Our target is a winged helix-turn-helix transcriptional regulator from Cyanophyceae.

Here is its sequence: MEMNLSPDELESLANRFKILGEPARLQILSSICGGERNVQEICDRTGLNQANVSKHLRLLKDAKIVACKRVGVCRYYRVIDPDLLGLCVSARHLLQDRKILAHS

And here is the minibinder we start from: NISEEERRELRELAVRWIRKTIEKVVREKASEGVSEKEVEELVEKVMKEAEPYVDSFLEFLIRVAEN

Predicted structure:
Amino acid sequence: MEMNLSPDELESLANRFKILGEPARLQILSSICGGERNVQEICDRTGLNQANVSKHLRLLKDAKIVACKRVGVCRYYRVIDPDLLGLCVSARHLLQDRKILAHS
Amino acid sequence: NISEEERRELRELAVRWIRKTIEKVVREKASEGVSEKEVEELVEKVMKEAEPYVDSFLEFLIRVAEN
């Protein structure tokens, strides 16, 4: 007998890509993949307003893609999804290897 | 500014990452005794649903790589 995902399982899997597929959320993620940032720093780097950034960070936090820590009066966000972190490292290495060869 | 070759390589990376992510979930949900062929078929079925997001992932990877 062929195994099929239930409708609920298919929806759950697709929902992860809907969460990651939003351009504004991907802009925010790219701004923090290299290190943690507070909301103002994310706004400055992405050009998105604070309400928009805060909304997307809440969604990413609820999905366990980012984590928040408080440092004084500021909240700092970082990526915690290990698969996504690995992807970001691979992407940087791909272009850095090319840059190293071009400069040498 | 990335070359067309670099763009293609990042796109392949995005596709591989999406496929691995789907495969991980499919294997977590698979009961004992599900064949590798059944896993591959389900992965490809879900990959078709994920295809609209590949270009967004490509743009994300370009931003990450350019710092």

Every structure and every effect on binding here is a computational prediction, not a measurement.

We begin with K45L on the binder, and the predicted interface is likely on a par with the starting design's. Neither lysine nor leucine keeps a steady contact from this spot on helix 2. The starting design remains the incumbent, our best so far and the parent of the next variant.

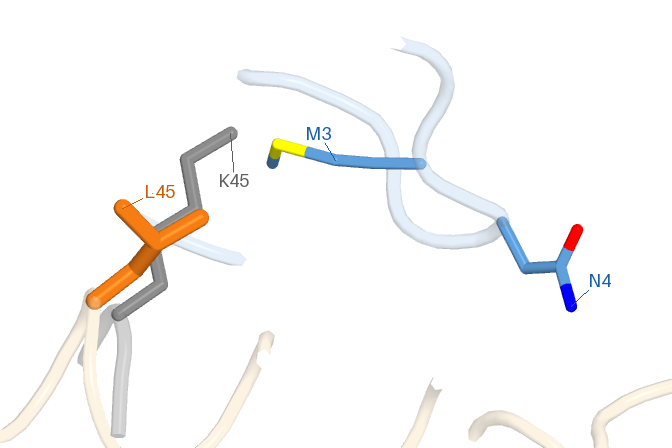
K45L near target M3 and N4, with the old side chain in gray, the new one in orange and target residues in blue. Each close-up shows one of several predicted models, with close polar atoms joined by dashes; the description keeps to bonds found in a majority of the models.

Now, when it comes to E66H, predicted binding stays where it was. The glutamate, at the end of helix 2, only grazes target L95, and histidine finds no lasting partner. Binder N67 gains a hydrogen bond to the backbone of target S30, to no evident benefit.

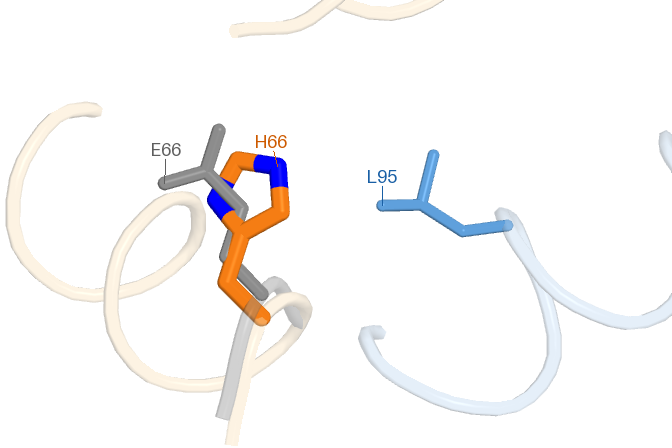
E66H beside target L95.

The L10N/S56D change hurts predicted binding badly. Binder L10, on helix 1, nestles against target A91, L94 and L95, while S56, on helix 2, brushes target G21 and L26. The variant cannot be placed on the target with confidence. Putting a polar amide into that greasy patch is a plausible cause, but the new charge at 56 could share the blame.

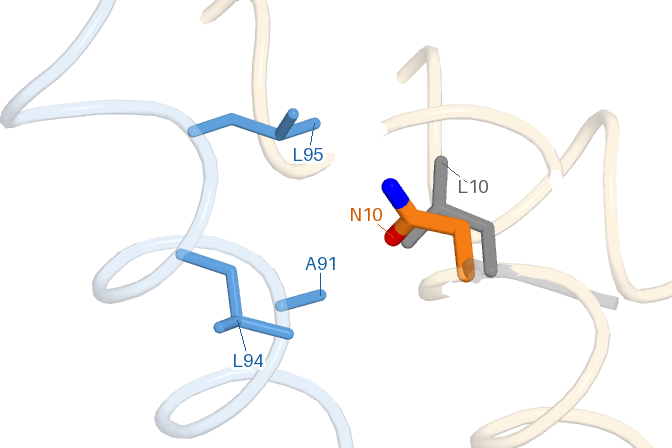
L10N with target A91, L94 and L95.

With K29Q/E38D on the binder, computed affinity matches the incumbent's. Glutamine at 29 leans on target L5 just as lysine does, and the shorter acid at 38 sits more snugly against target M3. These are mild swaps that keep their partners, and neither is carried forward.

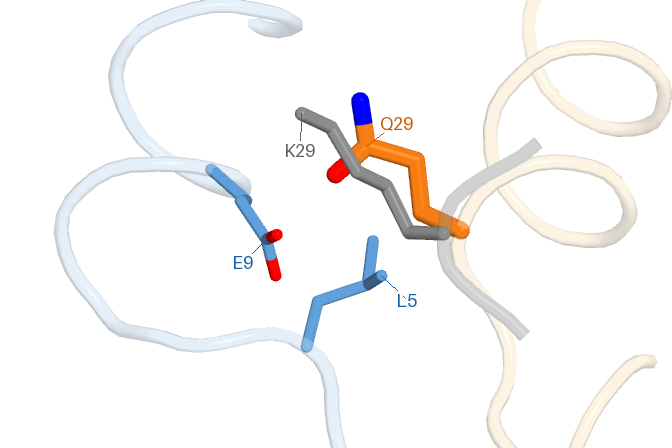
K29Q next to target L5 and E9.

The prediction for E32G/V34L/E38Q/R63M is affinity-neutral. In the binder's connecting loop, position 32 has no regular partner either way, and position 34 lets go of target M3, as does 38 on helix 2. Methionine at 63 keeps target Q27 and trades S30 for L26. These contacts seem either negotiable or mutually compensating.

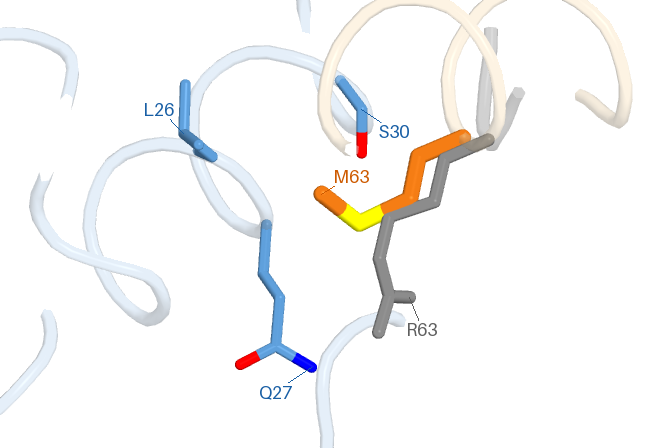
R63M with target L26, Q27 and S30.

Should E6D/E41V be adopted, we expect the target to be held equally tightly. Aspartate at 6 turns glancing contacts into packing against target L95 and a salt bridge with target R98, while position 41 stays unengaged. An extra salt bridge, then, need not improve a design, and the incumbent stands.

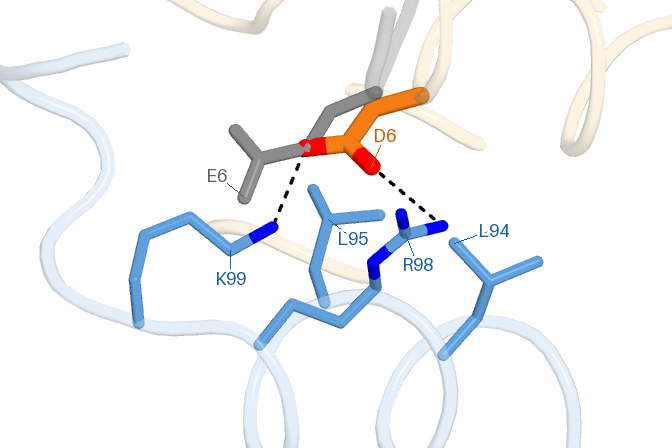
E6D near target L94, L95, R98 and K99.

For I22M, the modelled interface is likely as good as the incumbent's. Isoleucine on helix 1 rests against target F17, and the longer methionine reaches target L13 too. Binder W17 also picks up target F17, but binder F57 loses target L26, so the gains and the loss may cancel.

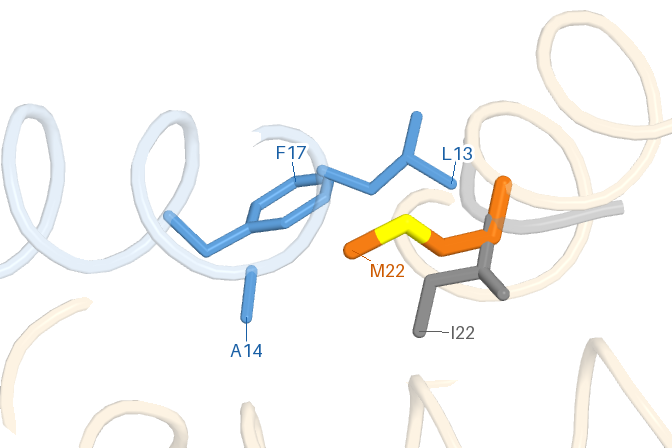
I22M with target L13, A14 and F17.

As for E9A/L42N, predicted binding gets better, and this becomes the incumbent. Alanine at 9 still meets target L94 but gives up the salt bridge to target R98. At 42, on helix 2, a leucine lying against target M3 becomes an asparagine that skims M3, L5 and L10. These contacts don't explain the gain, and we cannot credit either swap alone.

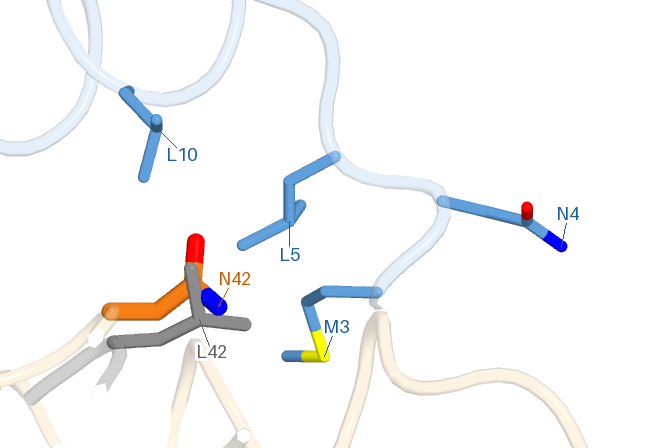
L42N among target M3, N4, L5 and L10.

The I18V/N67Y change hurts computed binding, so we leave it behind. Valine at 18 still touches target F17, and the terminal tyrosine settles onto target S30 and R45, which asparagine only brushes. Binder V64 gains a backbone hydrogen bond to target R92, while binder L10 loses target L94. Perhaps thinner hydrophobic packing along helix 1 outweighs the additions at the tail.

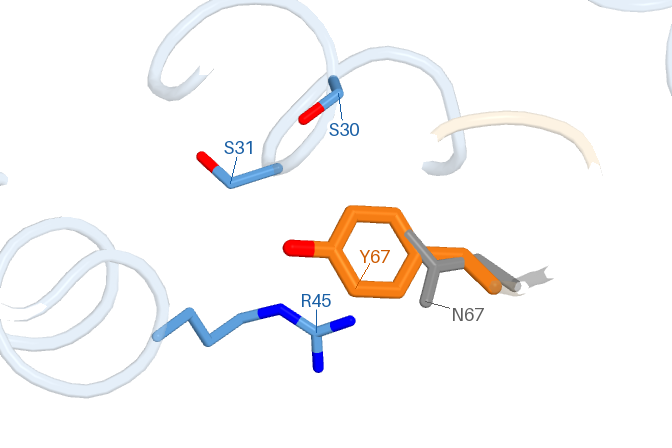
N67Y beside target S30, S31 and R45.

Put I2V/E5P on the binder, and predicted affinity is level with the incumbent's. Valine at 2 makes firmer contact with target L95, while proline at 5 forfeits a salt bridge to target R98. The binder's N-terminal end appears forgiving, and we keep neither swap.

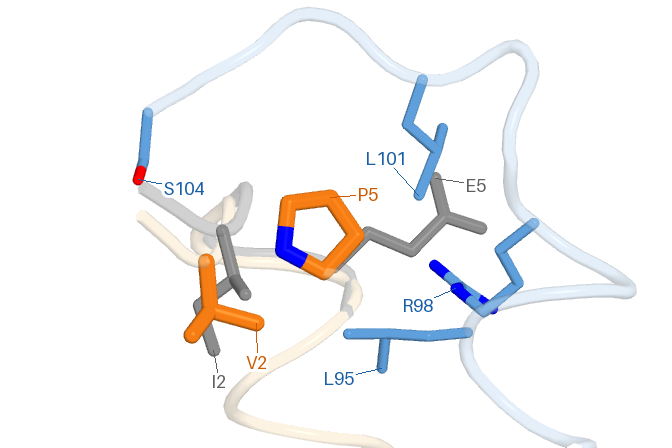
I2V/E5P with target L95, R98, L101 and S104.

The computed verdict on T21V/A65V is affinity-enhancing, and both swaps go forward. At 21, a methyl replaces threonine's hydroxyl, keeping target F17 and adding contact with target D83. At 65, valine offers more hydrocarbon than alanine to target A91 and L95. Binder F57 shifts from target L87 to F17, and binder E6 slips off target R98. Fuller nonpolar packing probably helps, though we can't say at which site.

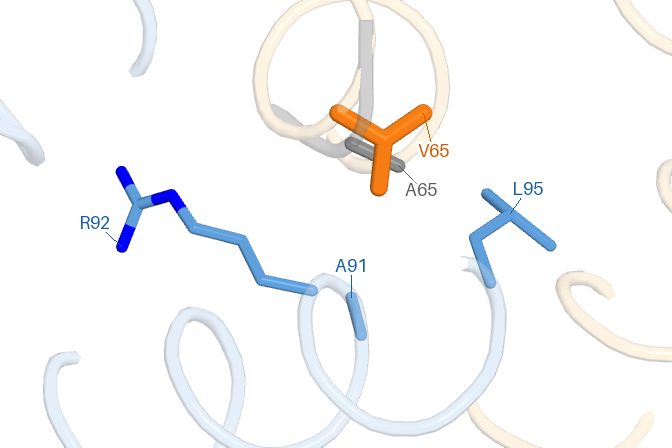
A65V with target A91, R92 and L95.

Should we adopt N42F, the target is predicted to be held far more weakly, so asparagine stays. Notice that the ring actually presses against target M3 and L10, which asparagine hardly reaches. This swap comes alone, so the loss belongs to position 42. We might infer that a bulky hydrophobic group interferes with how the target's N-terminal segment lies against the binder.

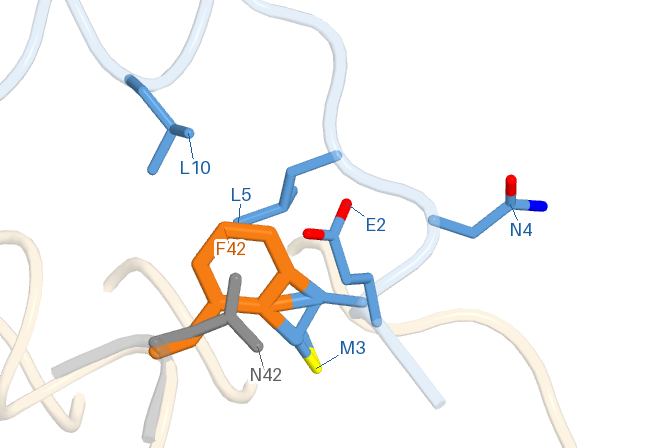
N42F among target E2, M3, N4, L5 and L10.

The modelled interface of A50L/F57M is likely worse than the incumbent's. Leucine at 50 keeps target F17 and adds A14, but binder V46 and E49 both lose that same alanine. At 57, a ring seated on target F17 and L20 gives way to a methionine that just grazes target L20 and L87. Crowding at 50, the missing ring, or both could be responsible.

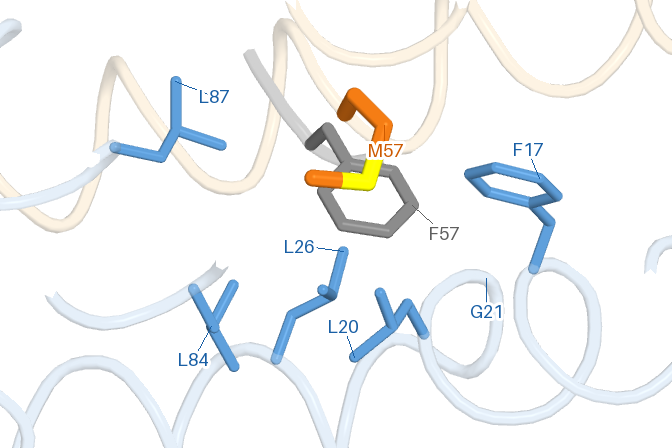
F57M with target F17, L20, G21, L26, L84 and L87.

Now, with V25G, predicted binding gets better, and we have a new incumbent. That may surprise you, because glycine usually destabilizes a helix, and here it gives up most of valine's contact with target L13. But binder K29 now reaches that leucine, and binder N42 lies against target L5 and hydrogen-bonds to its backbone. Removing the side chain may let this part of the target settle closer.

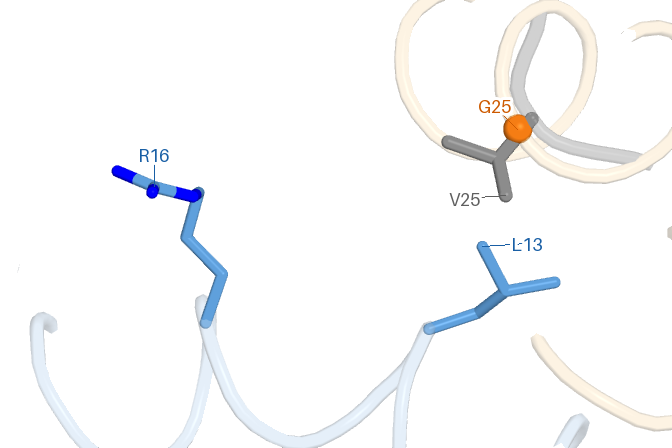
V25G near target L13 and R16.

The K24R/E41R/E49K/A50V change helps predicted binding, and the whole set is carried forward. Arginine at 24 preserves the salt bridge to target D83. Position 41, previously idle, now hydrogen-bonds to target N4 and the backbone of M3. Lysine at 49 keeps target A14, adds L10 and pairs with E11, an acid that glutamate would tend to repel.

Valine at 50 covers target A14 as well as F17. Elsewhere, binder V26 and V34 pick up target M3 and M1 respectively, while binder Y53 leaves target F17. Better charge matching and modest filling both make sense as explanations, but no variant separates them.

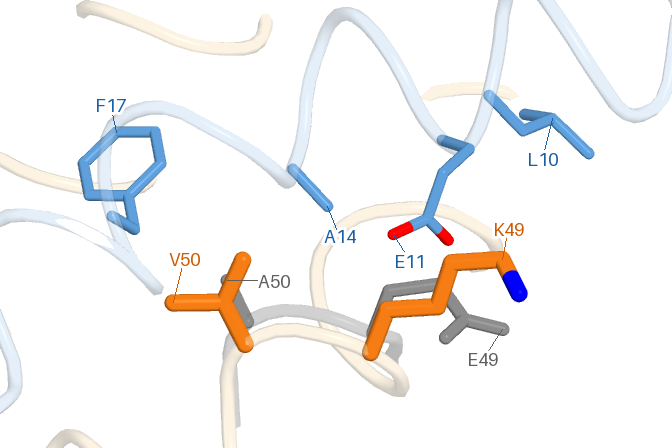
E49K/A50V with target L10, E11, A14 and F17.

With A30I/S56R on the binder, expected affinity matches the incumbent's, and we move on without it. Loop position 30 switches from target M3 to L5, and other contacts with target M1 and M3 fall away. Arginine at 56 hydrogen-bonds to the backbone of target G21 as serine does, so its extra length seems to buy nothing.

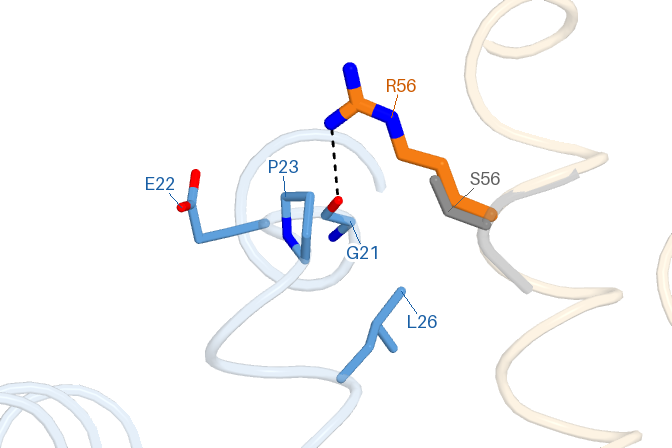
S56R near target G21, E22, P23 and L26.

The computational call on L61A is affinity-neutral. Leucine lies against target L87, whereas alanine just skims target A91. Binder F60 picks up L87, which may be why the trim is tolerated. The incumbent keeps its leucine.

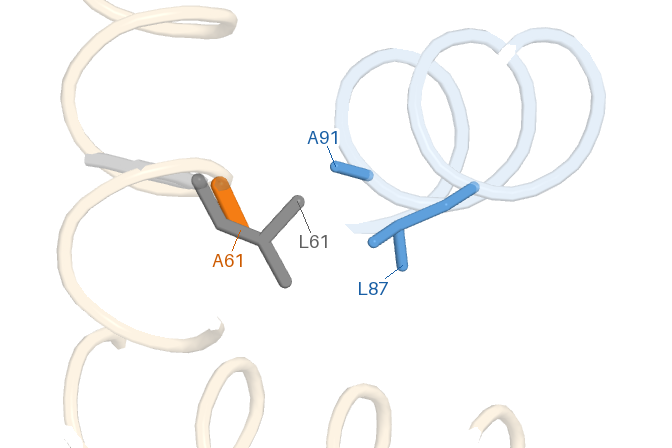
L61A beside target L87 and A91.

If we take E5D/N42H/Y53L/R63F, we expect the target to be held more weakly. Aspartate at 5 loses the salt bridge to target R98. Histidine at 42 touches target L5 and L10 but lacks asparagine's hydrogen bonds to the backbone of M3 and L5. Position 53 trades target G21 for F17, and 63 loses target Q27. The blame can't be assigned, though trouble with a ring at 42 would echo N42F.

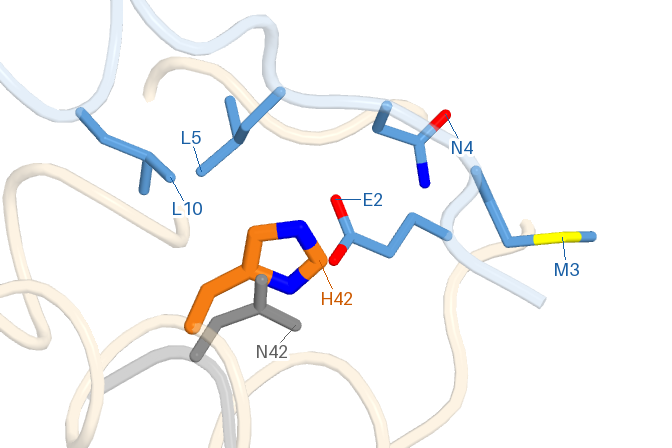
N42H among target E2, M3, N4, L5 and L10.

For I18Q/R24L, the predicted interface is likely far worse than the incumbent's. Glutamine at 18 still meets target F17, but offers that aromatic ring a polar side chain in place of a hydrocarbon. Leucine at 24 abandons the salt bridge to target D83, and binder F57 also comes off target F17. Either mismatch in chemistry could account for the drop.

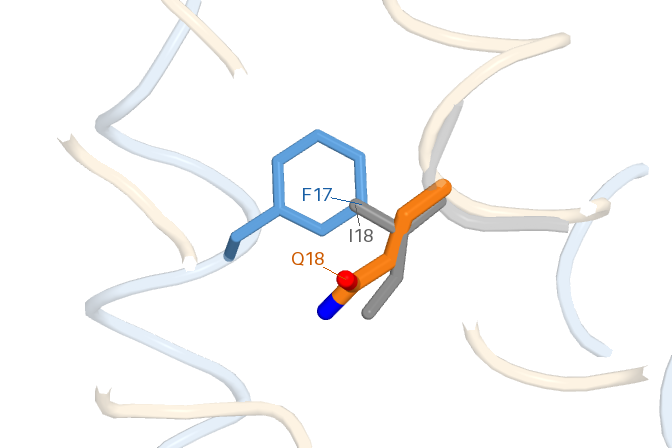
I18Q beside target F17.

So the best design carries E9A/T21V/K24R/V25G/E41R/L42N/E49K/A50V/A65V. It is predicted to bind far better than the start, and its interface is modelled with confidence.

Here is its sequence: NISEEERRALRELAVRWIRKVIERGVREKASEGVSEKEVERNVEKVMKKVEPYVDSFLEFLIRVVEN

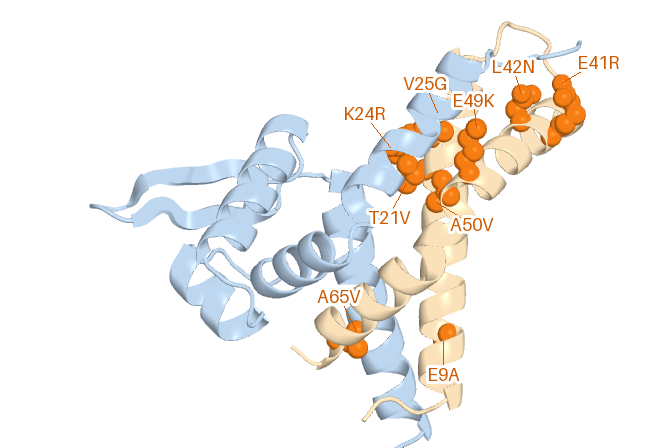
The whole final complex, with the target in pale blue, the binder in pale orange and side chains that differ from the start as orange spheres.

What does this target want from a binder? The predictions favor a hydrophobic face spread over both helices. Binder W17, I18, V21, I22, V50 and F57 gather around target F17. Binder L10, L13 and V65 cover the target helix from L87 to L95, while binder F60 and V64 span target S30 and C88. Valines at 21, 50 and 65 all arrive in improved variants, though always alongside other swaps.

Around that face, the predictions favor a positive side chain at 24 for target D83, another at 49 for target E11, and arginine at 41 for the target's N-terminal segment. That end of the target seems to prefer room and backbone hydrogen bonds, which glycine at 25 and asparagine at 42 can supply.

The clearest thing to avoid is a bulky ring at binder position 42. With less certainty, since those swaps come in combination, the predictions also disfavor polar residues at 10 and 18, losing the charge at 24, and pairing a larger residue at 50 with loss of the ring at 57.